Side-chain changes in a minibinder against a Bacteroidota acylphosphatase

The target was an acylphosphatase from Bacteroidota, with this sequence: MRKSFNIIVAGKVQGVWFRSSTLRKASDLTIVGWVRNCENGNVEIHAEGEEMDLELFVEWCKVGPELARVDDITVSEAKEVRCDDFLIANKSIG

The starting design was a 92-residue minibinder: DLRRELRRLLRRLGEVKRLSRREARRLFRRIARELRRELERHGMEDVADDFLRILERVFETGLIPVMEEEEYEEGEEALIERAVEKWRRRRQ

Modelled complex:
Amino acid sequence: MRKSFNIIVAGKVQGVWFRSSTLRKASDLTIVGWVRNCENGNVEIHAEGEEMDLELFVEWCKVGPELARVDDITVSEAKEVRCDDFLIANKSIG
Amino acid sequence: DLRRELRRLLRRLGEVKRLSRREARRLFRRIARELRRELERHGMEDVADDFLRILERVFETGLIPVMEEEEYEEGEEALIERAVEKWRRRRQ
């Protein structure tokens, strides 16, 4: 029932309040993990939660906040890391 | 210029971080009226509803108090640019 996804969001998705909106949506759906801006302009999300909640979360990611233009998303199964909360991650890859 | 005035007004909403919910809503209503006036003064009343609807949604979801300053400021610029682009498109 619980699953872990990696979600890559492409489009006009940085600088449009995407990360904070994702944090709020994840909180609403009891999703834990993190979201970050990638250097290539994408947004990357790690999401862990119940499968049905994750399905709703993924559907939201296809649209994003009003200022965003989501052109494509890529969803793949990810290794569970058992996050405690949903966080906005550091932009640096380090 | 219009961008500078809109930016100044949007930045004032950062004060909601230090306010009660009631006080924050009063500030939001005041700033929203001033933003509408600025857009109208520059002949952009036809995009004012879209601009303010987006801003109100962000305010009502509680995002503004929890955003890092840099994220908020980037979204301010995106919101302003959206309004300018929509206004320009209507002239075509």

All structures and changes in binding described here were predicted, not measured.

The first trial combined Glu71Gly and Arg82Glu, and computed affinity fell far below that of the baseline, the best design so far. In the binder's fourth helix, Glu71 had hydrogen-bonded to the target's Trp17 and Ser20, whereas glycine held no steady contact. Glu82 still lay against target Leu67, but the pose shifted. Losing the Glu71 side chain was a plausible cause, and the starting design remained the baseline.

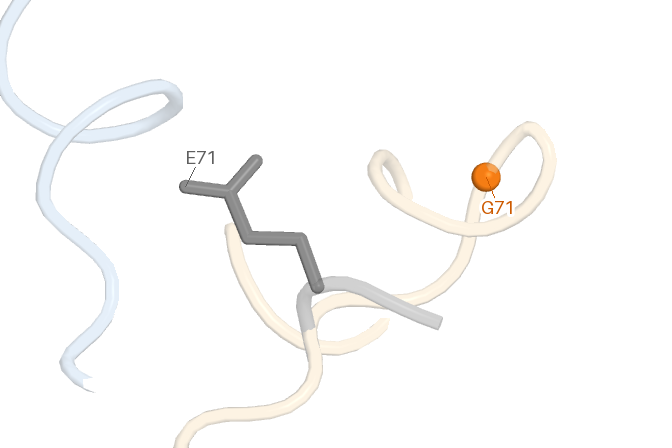
Glu71Gly, with the old binder laid onto the new pose and no target residue near enough to draw; close-ups show old side chains in gray, new ones in orange and target residues in blue. Only one of the repeated predictions is pictured each time, with dashes for its possible hydrogen bonds; the text goes by what most predictions agree on, which may be fewer bonds.

Leu63Met with Glu71Asn was expected to weaken the complex. The binder's loop residue Leu63 had rested on the target's helical Ser20, Ser21 and Arg24, but methionine found no lasting partner. The shorter, neutral Asn71 bonded to target Asn90 instead of Trp17 and Ser20, and the binder settled differently.

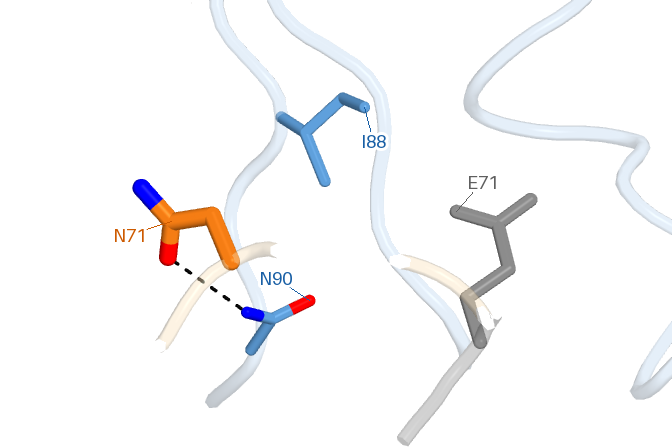
Glu71Asn near target Ile88 and Asn90, with the old binder laid onto the new pose.

Checked in silico, Leu63Gln, Glu73Leu and Glu74Gly together looked like a major downgrade. The binder's Glu74 had touched target Gly15 and formed a salt bridge with Arg19, which glycine could not supply. Binder Glu73 had no steady partner. With no reliable pose, the effects of these changes and of a polar residue at binder position 63 could not be separated.

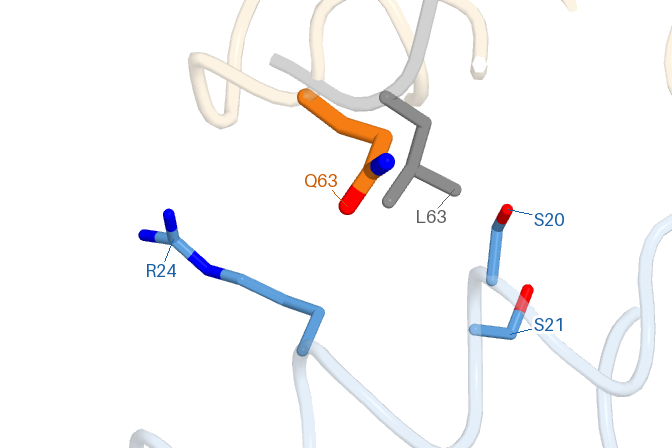
Leu63Gln laid onto the baseline pose, beside target Ser20, Ser21 and Arg24.

With Glu34Arg, Arg57His and Leu63Gln, predicted affinity declined sharply, and the binder's placement was uncertain. Its Glu34, in the second helix, had made no steady contact, but Arg57, in the third, had paired with target Glu66. Histidine, shorter and mostly uncharged, would replace that salt bridge poorly, although Gln63 also remained a suspect.

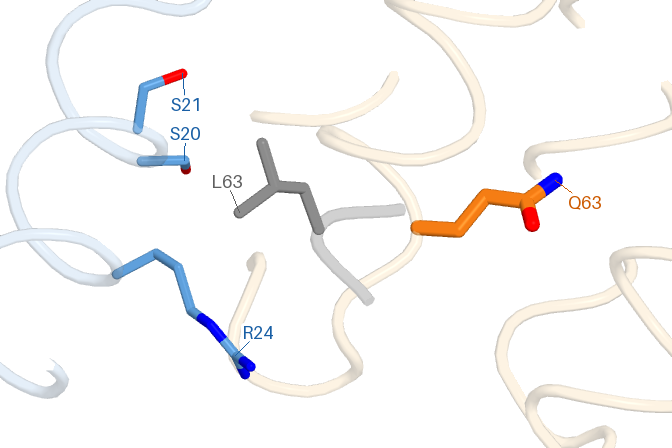
Leu63Gln from this variant, laid onto the baseline pose near target Ser20, Ser21 and Arg24.

Ile54His with Gly75Tyr was expected to weaken binding greatly, and gave no trustworthy pose. The binder's Ile54 had packed against target Glu66 and Leu67, while its Gly75 grazed Gly15, Trp17 and Leu67. Larger rings at either position may have crowded this patch.

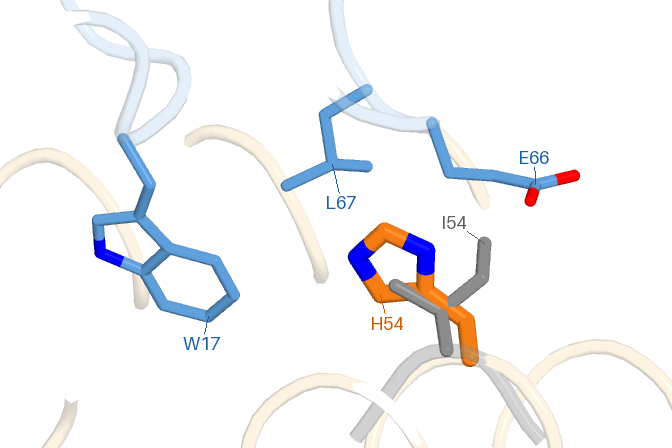
Ile54His laid onto the baseline pose, with target Trp17, Glu66 and Leu67.

Modelled together, Glu71Pro, Gly75Asp and Glu76Val looked like a severe setback, with no dependable arrangement of the chains. Proline removed the binder's hydrogen-bonding carboxylate and could distort its fourth helix. Aspartate brought charge near the target's nonpolar Trp17 and Leu67, while valine replaced a glutamate that had only brushed Trp17.

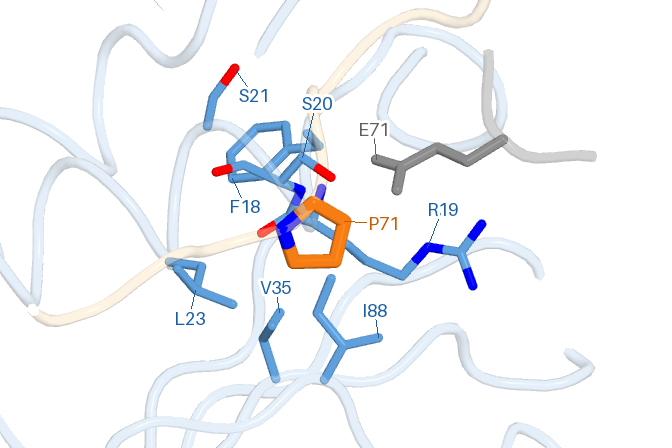
Glu71Pro laid onto the baseline pose, with target residues including Phe18, Arg19, Ser20 and Ile88.

In silico, the Glu74Ile, Leu79Val and Arg82Leu variant lost much of the baseline's affinity and could not be placed with confidence. Isoleucine could not keep the salt bridge to target Arg19. The binder's Leu79 and Arg82 had both leaned on target Leu67, and their shorter replacements may have failed to reach it.

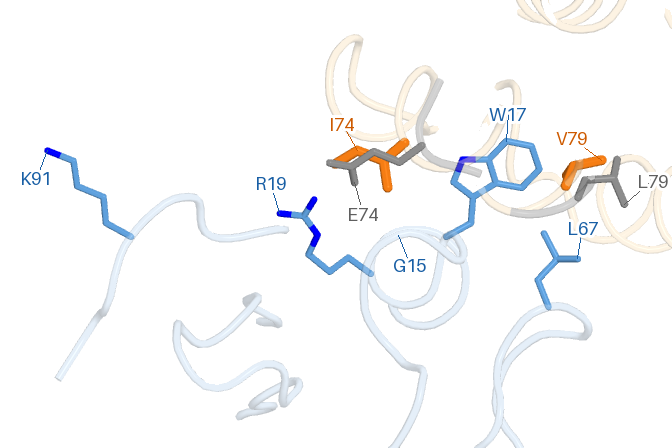
Glu74Ile and Leu79Val, with target Gly15, Trp17, Arg19, Leu67 and Lys91.

Glu34Arg, Leu63Gln and Pro65Glu were expected to strengthen the complex. The binder's Gln63 still packed against target Ser20 and Arg24 and added hydrogen bonds to Ser20 and Ser21, an amide plausibly suiting this polar surface better than leucine. Binder Glu71 gained contact with target Arg19. Neither Arg34 nor the loop residue Glu65 engaged the target steadily, though indirect effects were possible. All three mutations entered the baseline, which suggested that the earlier Gln63 losses depended on the accompanying changes.

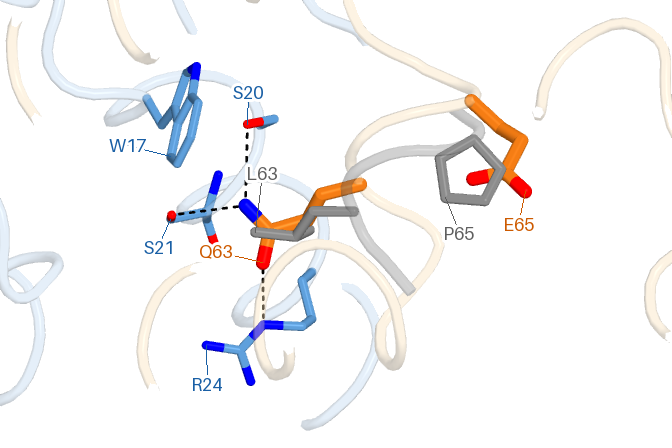
Leu63Gln and Pro65Glu, with target Trp17, Ser20, Ser21 and Arg24.

In the computation, Glu68Leu, Tyr72Asp and Glu76Arg looked like a steep downgrade, leaving the pose unresolved. The binder's Tyr72 had packed on target Trp17 and shared a backbone hydrogen bond with it, whereas Glu68 and Glu76 only skimmed target Asn90 and Trp17, respectively. Exchanging an aromatic ring for a small charged group was the likeliest problem.

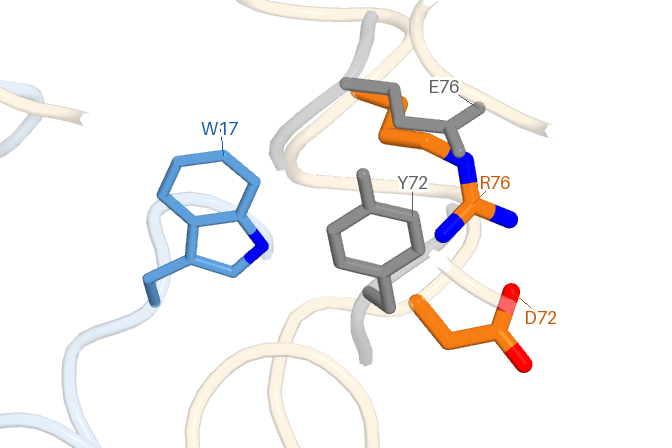
Tyr72Asp and Glu76Arg laid onto the baseline pose, beside target Trp17.

For Arg57Met with Glu71Gln, computed affinity dropped far below the baseline, and no convincing complex emerged. Each mutation neutralized a binder charge. Methionine could not form a salt bridge with target Glu66, and glutamine, despite its similar shape, may have been a poorer partner for target Arg19 and Ser20.

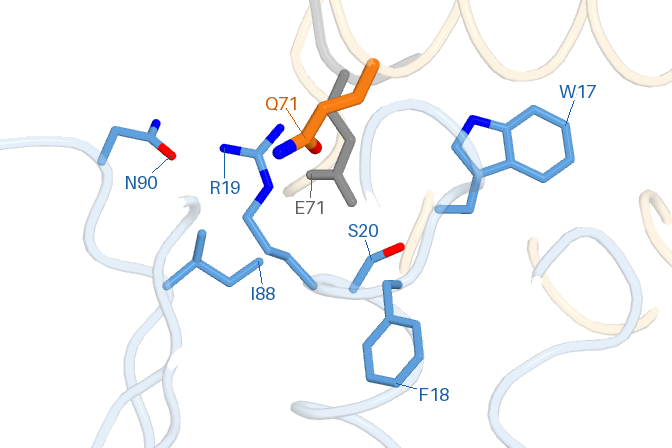
Glu71Gln laid onto the baseline pose, with target residues including Trp17, Arg19 and Ser20.

Glu68His, Ala78Val and Leu79Val were predicted to weaken the complex markedly, and its geometry was uncertain. Binder Glu68 had been peripheral, but Ala78 sat just off target Gly15, Val16 and Leu67, and Leu79 packed on Leu67. Valine may have been too bulky at one site and too short at the other, and it also favors helices less than either original residue.

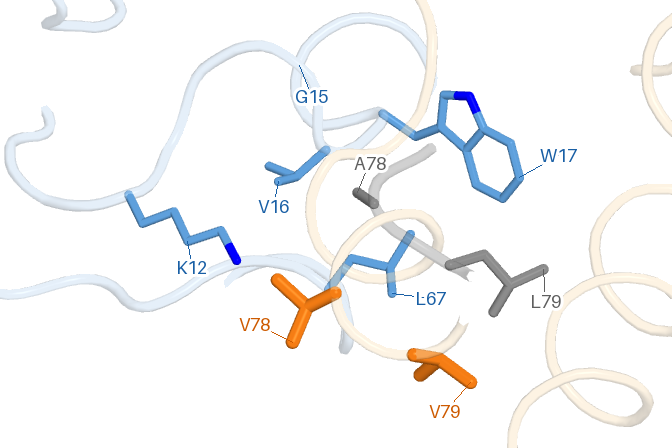
Ala78Val and Leu79Val laid onto the baseline pose, with target residues including Gly15, Val16 and Leu67.

Checked computationally, Arg53Asp with Glu74Phe looked far worse and yielded no credible pose. The binder's third-helix Arg53 had formed a salt bridge with target Glu66, which aspartate would tend to repel. Phenylalanine put a large ring where binder Glu74, in this baseline, simply rested on target Gly15.

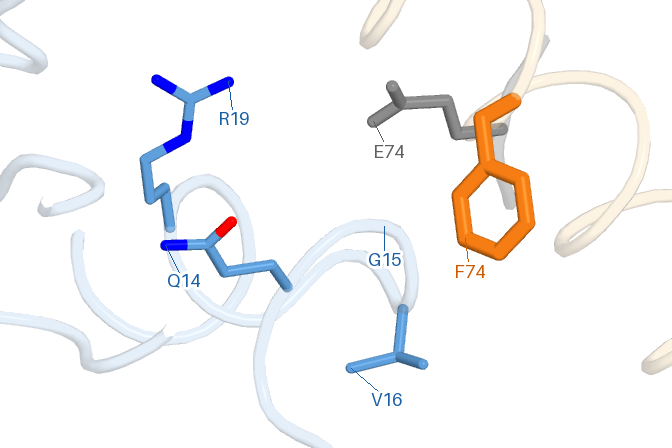
Glu74Phe, with target Gln14, Gly15, Val16 and Arg19.

The predicted affinity of the Val66Leu and Glu71Asp variant was on par with the baseline. In the binder's loop, Leu66 reached target Leu23, where valine had only skirted Ser20 and Ile88. Binder Asp71 lost the hydrogen bonds to target Ser20 but kept the backbone bond to Trp17 and formed a salt bridge with Arg19. Gains and losses may have cancelled, and neither mutation was kept.

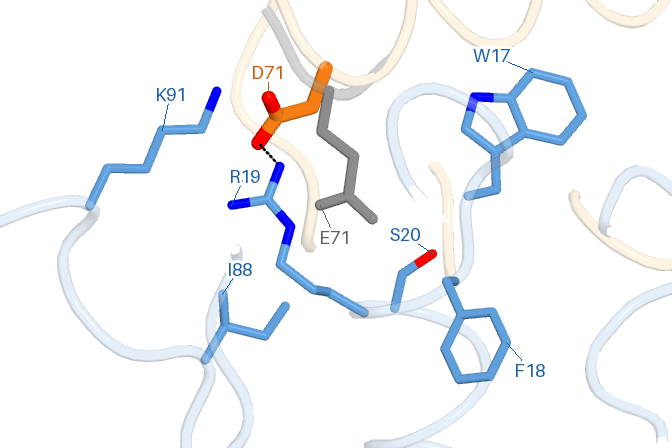
Glu71Asp, with target residues including Trp17, Arg19 and Ser20.

Glu73Leu with Glu76Arg was expected to tighten the complex. The contacts did not explain why: binder position 73 still had no steady partner, and Arg76 only brushed target Trp17, as glutamate had. Reduced charge repulsion within the acidic fourth helix was one possibility. Both mutations were carried forward.

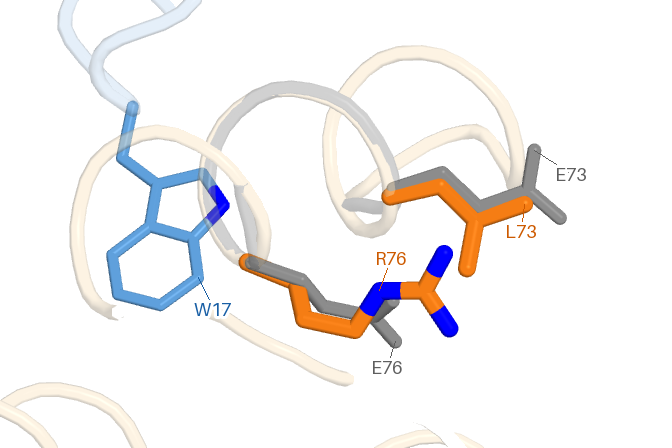
Glu76Arg and Glu73Leu, with target Trp17.

In silico, Asp1Ser with Glu15Arg looked like a wash. These positions, at the binder's amino terminus and in its first helix, made no steady target contact before or after, and the baseline stayed as it was.

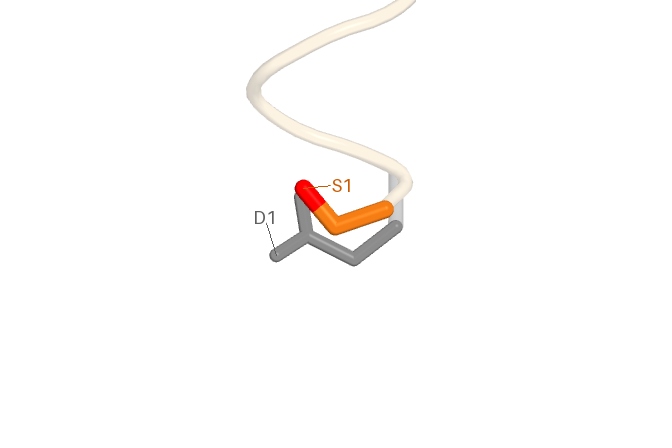
Asp1Ser, with no target residue close enough to draw.

With Glu74Gly and Val84Ile, modelled affinity declined. Binder Gly74 kept only a glancing contact with target Gly15, and position 84 remained away from the target. New interactions, including a backbone hydrogen bond from binder Gly75 to target Gly15 and a salt bridge from binder Arg82 to target Glu66, did not compensate. Glycine may have cost both packing and helix stability.

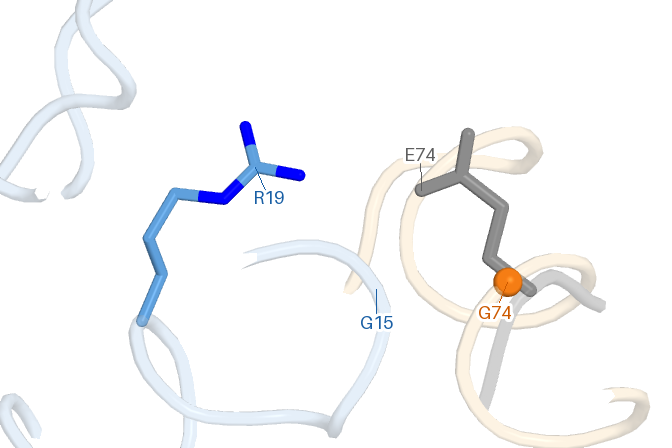
Glu74Gly, with target Gly15 and Arg19.

Leu2Val with Arg82His was expected to leave binding about unchanged. Binder position 2 lay outside the interface, His82 packed on target Leu67 as arginine had, and binder Leu79 picked up contact with target Trp17. Position 82 apparently did not need a full positive charge. Neither mutation was retained.

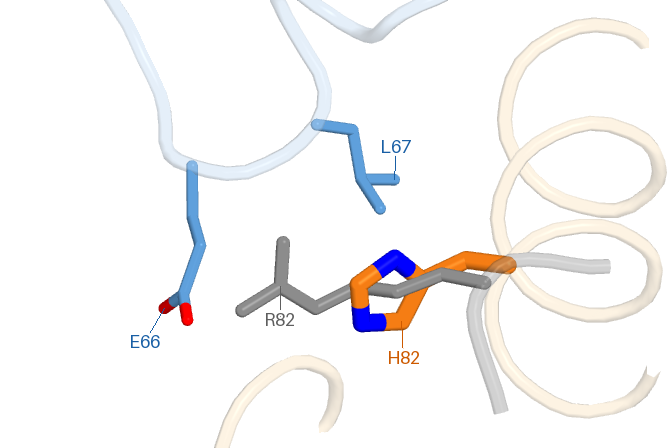
Arg82His, with target Glu66 and Leu67.

When modelled, Ile54Tyr with Met67Ile looked like a large downgrade. Binder Tyr54 kept its contacts with target Glu66 and Leu67 and added Trp17, while the loop residue Ile67 still touched target Trp17 and Ser20. However, binder Arg53 lost its salt bridge to target Glu66, and binder Glu71 traded its Ser20 hydrogen bonds for a salt bridge with target Arg19. The altered packing may have displaced these polar pairs.

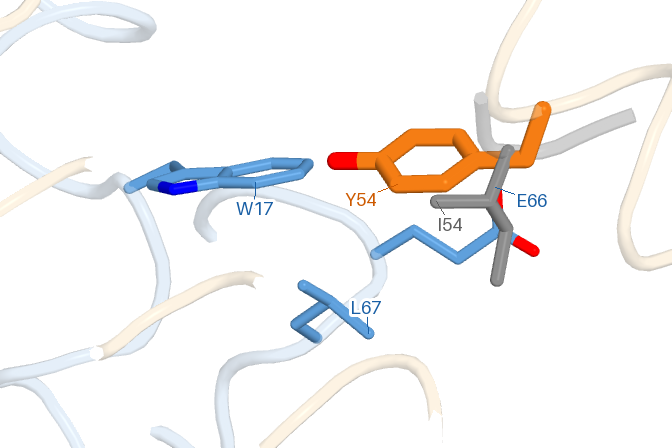
Ile54Tyr, with target Trp17, Glu66 and Leu67.

Computed affinity for Arg57Ile, Tyr72Ile and Glu74Gln fell far short of the baseline, without a reliable pose. The binder gave up the Arg57 charge facing target Glu66, the aromatic ring against target Trp17, and the acid beside target Gly15. Any of these losses could have contributed.

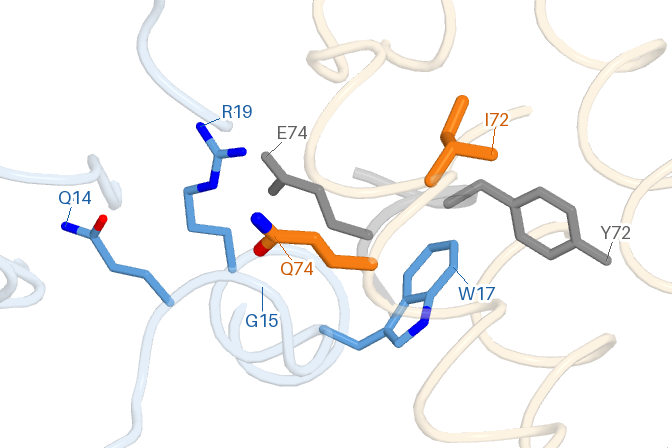
Tyr72Ile and Glu74Gln, with target Gln14, Gly15, Trp17 and Arg19.

The best design carried Glu34Arg, Leu63Gln, Pro65Glu, Glu73Leu and Glu76Arg, and was predicted to bind better than the start, with a confidently modelled interface: DLRRELRRLLRRLGEVKRLSRREARRLFRRIARRLRRELERHGMEDVADDFLRILERVFETGQIEVMEEEEYLEGREALIERAVEKWRRRRQ

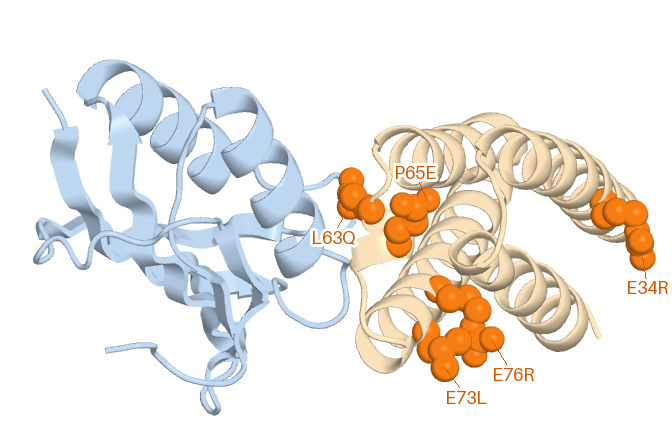
The final complex, with the target in pale blue, the binder in pale orange and side chains differing from the start as orange spheres.

Because every trial combined mutations, preferences at single positions remained inferences. The predictions favored a binder that surrounded the target's Trp17 with Val58, Met67 and an aromatic Tyr72, and covered the target's Leu67 with Ile54, Leu79 and a side chain such as arginine or histidine at 82. They favored positive Arg53 and Arg57 opposite target Glu66, and glutamine at 63 against the target's Ser20, Ser21 and Arg24. Binder position 71 fared best with an acid near target Arg19 and Ser20, and position 74 with glutamate beside target Gly15.

The predictions disfavored variants that removed those charges, replaced the binder's Tyr72, put a ring at 54, shortened Leu79 or enlarged Gly75 or Ala78. Additional contacts brought no predicted benefit when established ones were lost along the way.